Mutating a nanobody against a GIY-YIG domain-containing protein

The target, a bacterial GIY-YIG domain-containing protein: MHYVYVIRDEEELYIGRTSNLRARIKSHNEGRNRSTKGHQWELIYYEAYKSPEDALKRENQLKKHGNAKRWLKERIMHSLQEDV

The starting nanobody, numbered sequentially like the target: QVQLVESGGGLVQAGGSLRLSCAASGRTSSVSAMGWFRQAQGKEREFVATITLRRGRTYYTNSVKGRFTISRDDATNTVYLQMNSLKPEDTAIYYCAAAHFPFINTEITEGDYDYWGQGTQVTVSS

Structure prediction before any mutation:
Amino acid sequence: MHYVYVIRDEEELYIGRTSNLRARIKSHNEGRNRSTKGHQWELIYYEAYKSPEDALKRENQLKKHGNAKRWLKERIMHSLQEDV
Amino acid sequence: QVQLVESGGGLVQAGGSLRLSCAASGRTSSVSAMGWFRQAQGKEREFVATITLRRGRTYYTNSVKGRFTISRDDATNTVYLQMNSLKPEDTAIYYCAAAHFPFINTEITEGDYDYWGQGTQVTVSS
Repeated sequence: MHYVYVIRDEEELYIGRTSNLRARIKSHNEGRNRSTKGHQWELIYYEAYKSPEDALKRENQLKKHGNAKRWLKERIMHSLQEDV
Repeated sequence: QVQLVESGGGLVQAGGSLRLSCAASGRTSSVSAMGWFRQAQGKEREFVATITLRRGRTYYTNSVKGRFTISRDDATNTVYLQMNSLKPEDTAIYYCAAAHFPFINTEITEGDYDYWGQGTQVTVSS
């Protein structure tokens, strides 16, 4: 399975794509990625695709279109309001 | 709700400087980033600069990088845009904007921002 995911820290969100959610989240939290380095990240949303091409298309849509991001934040608004 | 009030716009000659201010009031505890967009006549509103309110991370559009500086004053819930080396192409209405949980690795668009000021005019004459 191929995943498009959203992680959060105390003020920001990050979108990624991976075939292994657990390993990728661990990598972010170990500082192996420049844009997420120095933060503690929690997985709050993912979508699963059988096709890696479908996952890639979805990731690109989210990264390029403000409407897609706004809709996603609306869908997960309680996960953004939860205390962690 | 969050209210945003801009100030500091005006007329300036090319090569000059202006400092814009944006004061936030209301339920500001949910705001995690503030920034600036601009809209030139006949164009879409475009991203200029943003700053995150807990860690102070700054992001700039390429055309202003090295000339504009965004900063914040935590004591007053105020964000500043220092605009140096102004060009006629910088002429626009400048809008303050605030966001709850912005994405850091996507194209920054107005859809990422939840609250907006009324705008302040900046005019750069040649």

All structures and binding outcomes here were computed, and none was measured.

Variant 1 combined R55H and D112A. In the binder's CDR2, R55 had formed a salt bridge with target E10 and hydrogen bonds with E11 and H39, while D112 in CDR3 paired with target K69. Given these mutations, the model expected weaker binding than for the reference (the best design so far, here the start). Both new residues only grazed the target, and the pose shifted. Lost charge pairing was a plausible cause, though neither mutation could be singled out.

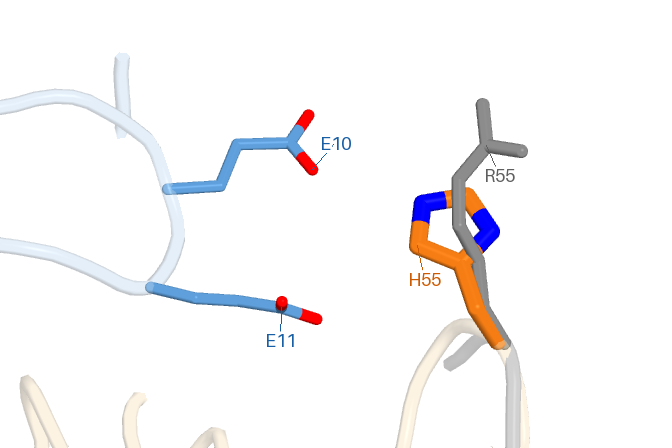
R55H near target E10 and E11, with the old binder laid onto the new pose, the old side chain in gray, the new in orange and target residues in blue. Throughout, dashed lines are the polar contacts of just the one model drawn; the text follows the consensus of the predictions, so the two can differ.

Variant 2 made R55K alone, replacing the arginine that spanned target E10, E11 and H39. The predicted effect on binding, judged against the reference, was neutral. Lysine kept the E10 salt bridge and the backbone hydrogen bond to E11 but let go of H39, suggesting that this last contact was dispensable.

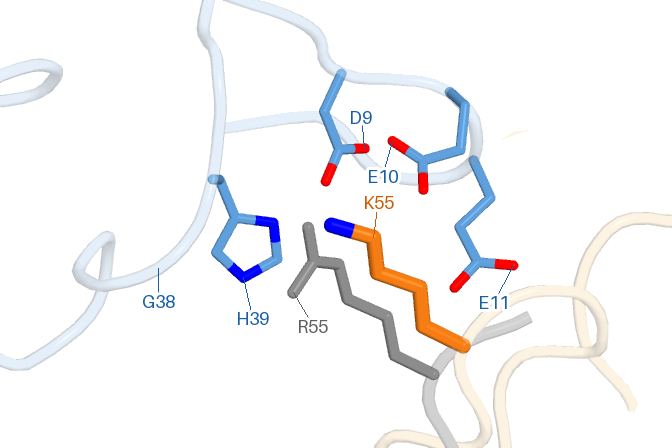
R55K with target E10, E11 and H39.

Variant 3 carried F101D in CDR3. The phenylalanine had lain against target R8, E10, E11, E12, L13 and L80, its backbone hydrogen-bonded to K73. Due to F101D, the modelled interaction was severely undermined. Aspartate managed only a glancing approach to E10 and E11. It probably both removed a broad nonpolar surface and brought a negative charge up to a run of glutamates.

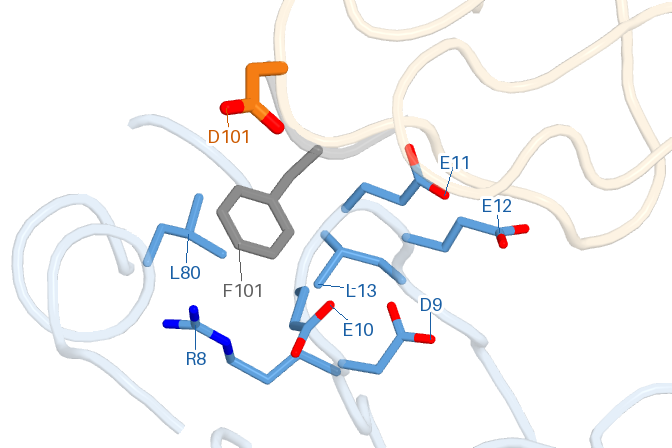
F101D with target R8 through L13 and L80.

Variant 4 introduced N105Y in CDR3, where asparagine had rested against target Y14 and hydrogen-bonded to the I15 backbone. With this mutation, predicted binding went down. Tyrosine contacted Y14 and S35 but made no bond to I15, so the ring's packing apparently could not replace a well-placed amide.

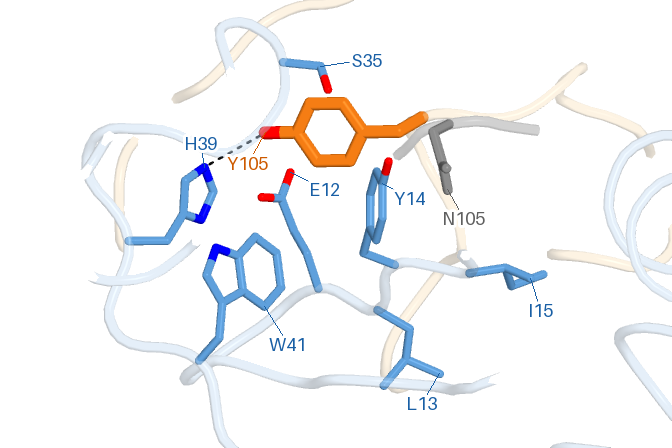
N105Y with target Y14, I15 and S35.

Variant 5 put N105R at the same site beside target Y14 and I15. The likely effect, by the model, was weaker binding. Arginine formed a salt bridge with target E12 and hydrogen bonds to the L13 and S35 backbones, but the pose shifted and binder S32 and L53 lost their bonds to target E11. The new contacts seemed not to repay that rearrangement and the missing I15 bond.

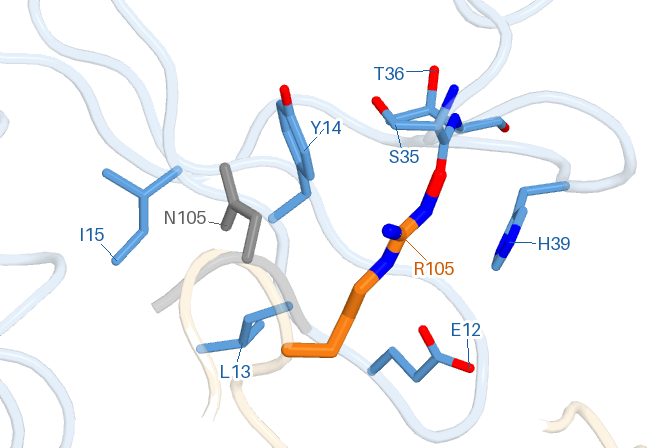
N105R with target E12 through I15 and S35.

Variant 6 made another change to the asparagine that bonded to target I15: N105W. The computed outcome was a decline in binding. Tryptophan only brushed target L13, and binder I104 and T106 lost packing against target W41 and K69, respectively. All the larger residues tried alone here had given up the I15 bond, which suggested a need for a compact polar side chain.

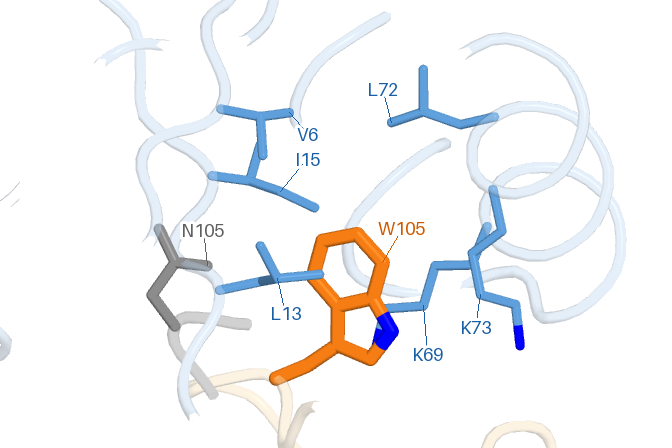
N105W near target L13 and I15, with the old binder laid onto the new pose.

Variant 7 combined R55N, R57Y, N105H and T106A. The CDR2 arginines had paired with target E10 and E12, N105 had bonded to I15, and T106 to K69. Given these mutations, the model expected diminished binding. N55 hydrogen-bonded to target E11, Y57 to the G38 backbone and H105 to E12 and the S35 backbone, while A106 retained only packing against K63. The original salt bridges and side-chain bonds were gone, and any of those losses could have contributed.

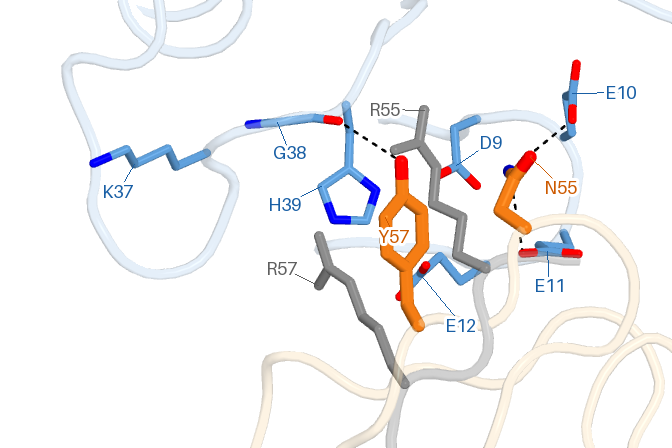
R55N and R57Y with target E10, E11, E12, G38 and H39.

Variant 8 carried F103W, at a CDR3 ring that sat between V6, L13 and I15 of the target's strands and helical K69 and K73. Its predicted effect against the reference was neutral. Tryptophan occupied the same patch, exchanging K73 for L72. This largely nonpolar site appeared to have room for a bigger ring without rewarding it.

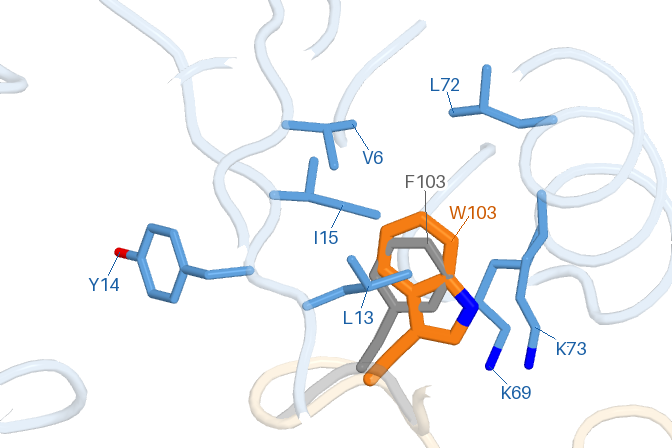
F103W with target V6, L13, I15, K69, L72 and K73.

Variant 9 shortened a CDR3 side chain with E107D. The glutamate had used its backbone to hydrogen-bond with target K63 and K69. The modelled interaction was essentially undisturbed. Aspartate kept the same bonds and charge, as might be expected where the main chain did the work.

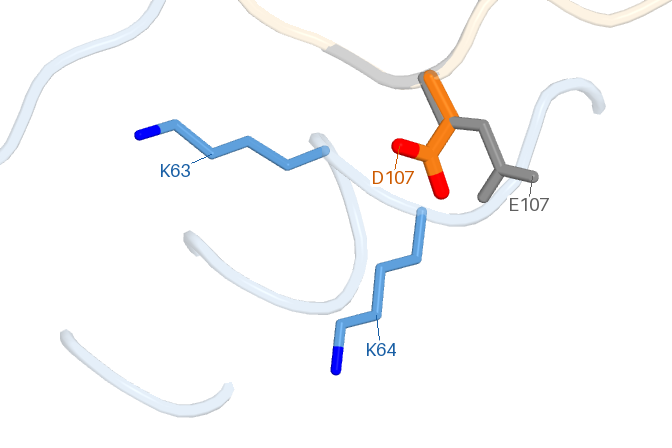
E107D with target K63 and K64.

Variant 10 paired H100G with P102Y in CDR3. The H100 backbone had bonded to target K73, and the P102 backbone to that of L13. With these mutations, predicted binding went down. G100 made no lasting contact, and the pose shifted: Y102 took up the patch from target R8 to L80 formerly held by binder F101, and binder F103 now bonded to the L13 backbone. The loop seemed to have slipped by one residue, though which mutation drove this was unclear.

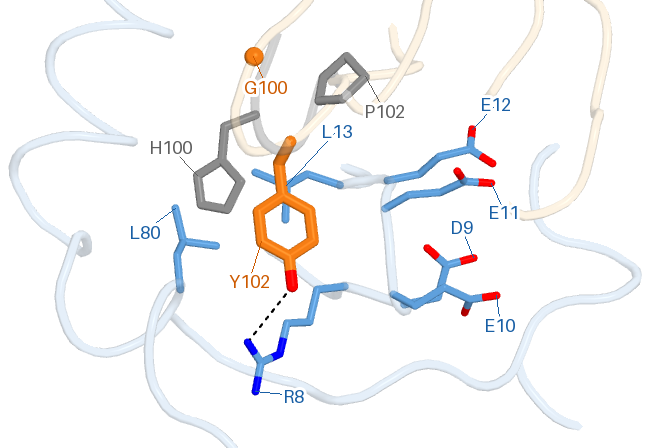
P102Y and H100G with target R8 through L13 and L80.

Variant 11 combined R55S and F103W, replacing the arginine paired with target E10 and the ring beside V6, L13 and I15. Binding was predicted to get neither stronger nor weaker. Serine hydrogen-bonded to target E11 through both side chain and backbone, and tryptophan again filled the nonpolar patch. Position 55 apparently did not need its charge, which cast some suspicion on D112A in variant 1.

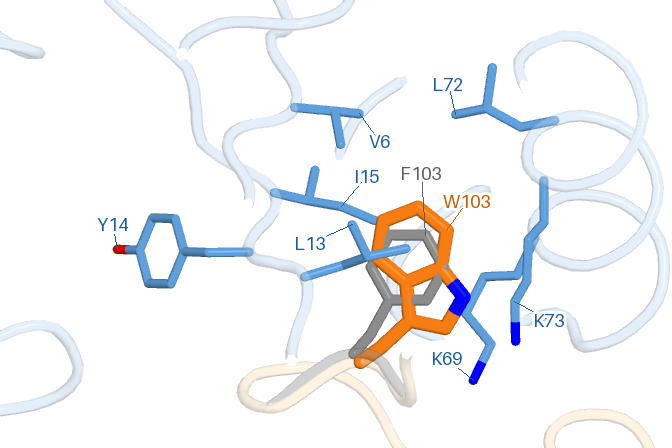
F103W with target V6, L13, I15 and K69.

Variant 12 brought together R55L, P102Y, N105V and E107Y, at binder residues that had bonded to target E10 and E11, L13, I15, and K63 and K69, respectively. The computed outcome was a steep decline in binding. L55 and Y102 kept their backbone bonds, but V105 scarcely reached target K63, and Y107 lay against K63 and K64 without hydrogen bonding. The losses along CDR3 offered a plausible explanation, although no single mutation could be blamed.

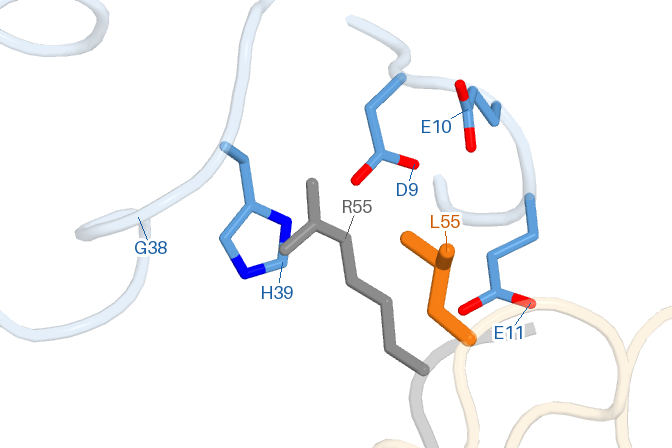
R55L with target E10, E11 and H39.

Variant 13 paired L53W in CDR2 with P102L in CDR3. Both old residues had bonded through their backbones, L53 to target E11 and P102 to target L13. Given these mutations, the model expected improved binding, and both were carried into a new reference. L102 kept the L13 bond, whereas W53 only skimmed E11. Elsewhere, binder R55, T109 and D112 gained packing against target E12, G66 and K69, respectively. The mutated residues' own contacts did not explain the gain, and neither was tested alone.

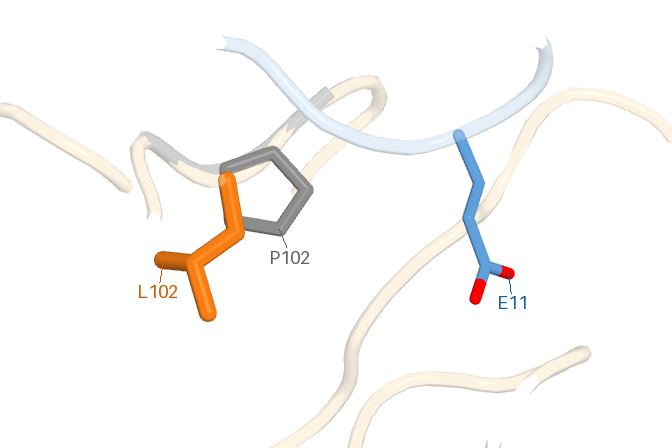
P102L with target E11.

Variant 14 added F101M. In the new reference, the phenylalanine touched target R8, E11, E12, L13 and L80 and bonded through its backbone to K73. The predicted effect on binding was an improvement, and this design became the reference. Methionine kept all of that except L80, and binder F103 gained contact with target Y14. A flexible nonpolar chain may have fitted this surface more comfortably than a rigid ring.

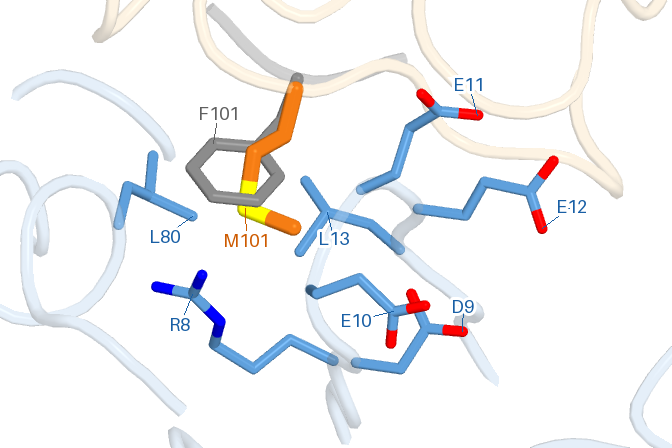
F101M with target R8 through L13 and L80.

Variant 15 tried M101Y, replacing the methionine that lay across target R8, E11, E12 and L13. Due to this mutation, the modelled interaction was undermined. Tyrosine covered the same surface, regained L80 and added hydrogen bonds to R8 and the L80 backbone, while binder T52 lost its bond to target E11. The extra contacts gave no hint of the decline, though a rigid ring with a polar tip may simply have suited the site less well.

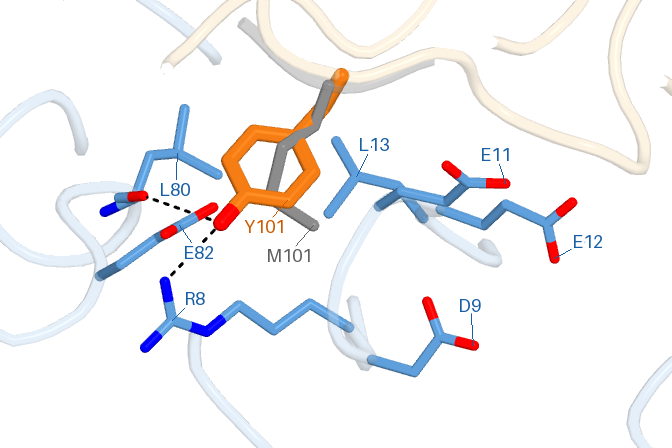
M101Y with target R8, E11, E12, L13 and L80.

Variant 16 combined S32T in CDR1, T52S in CDR2, and A99V and G111S in CDR3. S32 and T52 had hydrogen-bonded to target E11, while A99 lay at the fringe of K73 and G111 at the fringe of the helix around G66. With these mutations, predicted binding went up, and all were kept in the next reference. T32 and S52 preserved the E11 bonds, V99 stayed peripheral and S111 settled against target G66. Binder H100 also gained bonds to target K73 and the L80 backbone. Small adjustments may have seated the loops better, but the credit could not be divided.

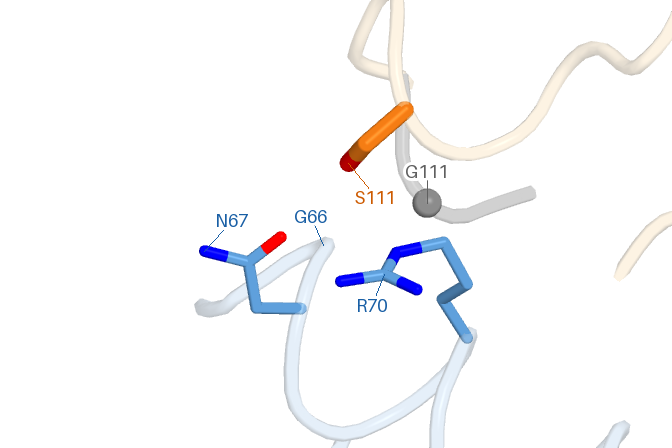
G111S with target G66, N67 and R70.

Variant 17 paired S29F, at a CDR1 position with no persistent target contact, with S52T, reverting the serine that bonded to target E11. The likely effect, by the model, was neither stronger nor weaker binding, so the reference stood. F29 stayed clear of the target, and T52 only grazed E11 and E12. That hydrogen bond seemed expendable here, perhaps offset by a new one from binder R57 to the target's S35 backbone.

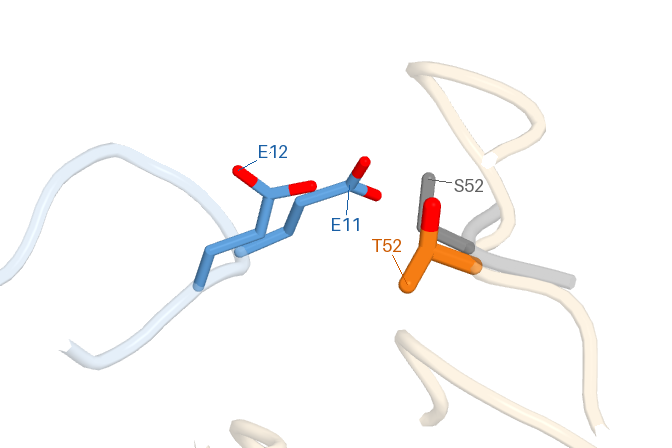
S52T with target E11 and E12.

The best design was variant 16, carrying S32T, T52S, L53W, A99V, F101M, P102L and G111S. It was predicted to bind far better than the start, with a confidently modelled interface.

Its sequence: QVQLVESGGGLVQAGGSLRLSCAASGRTSSVTAMGWFRQAQGKEREFVATISWRRGRTYYTNSVKGRFTISRDDATNTVYLQMNSLKPEDTAIYYCAAVHMLFINTEITESDYDYWGQGTQVTVSS

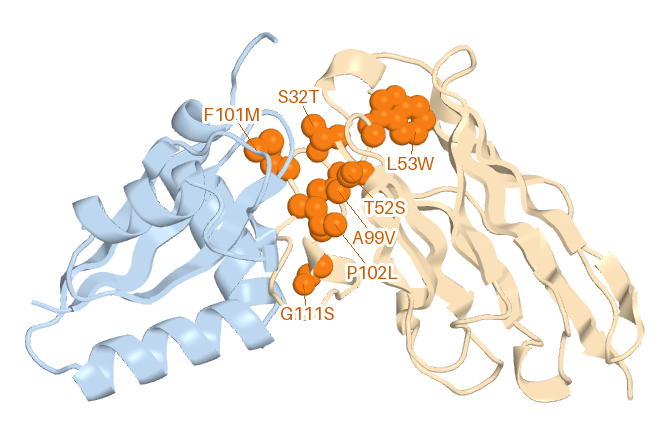
The final complex, with the target in pale blue, the binder in pale orange and side chains that differ from the start as orange spheres.

The predictions favored a binder whose CDR3 ran along the target's L13 to I15 strand, with backbone bonds from positions 102 and 104 to L13. Position 101 wanted a nonpolar side chain, best of all methionine, and 103 took either phenylalanine or tryptophan against target V6, L13 and I15. At 105 nothing tried matched asparagine and its bond to the I15 backbone. Binder T106, the backbone of 107 and D112 held target K69, with either acidic residue serving at 107.

Around the target's acidic E10 to E12 stretch, the favored design placed small hydroxyl residues at binder positions 32 and 52 and arginines at 55 and 57, although 55 also tolerated lysine and, alongside F103W, serine. The predictions argued against aspartate or tyrosine at 101, bulky residues at 105 and, less certainly, combinations that shifted the pose or stripped CDR3 of its bonds to target K69.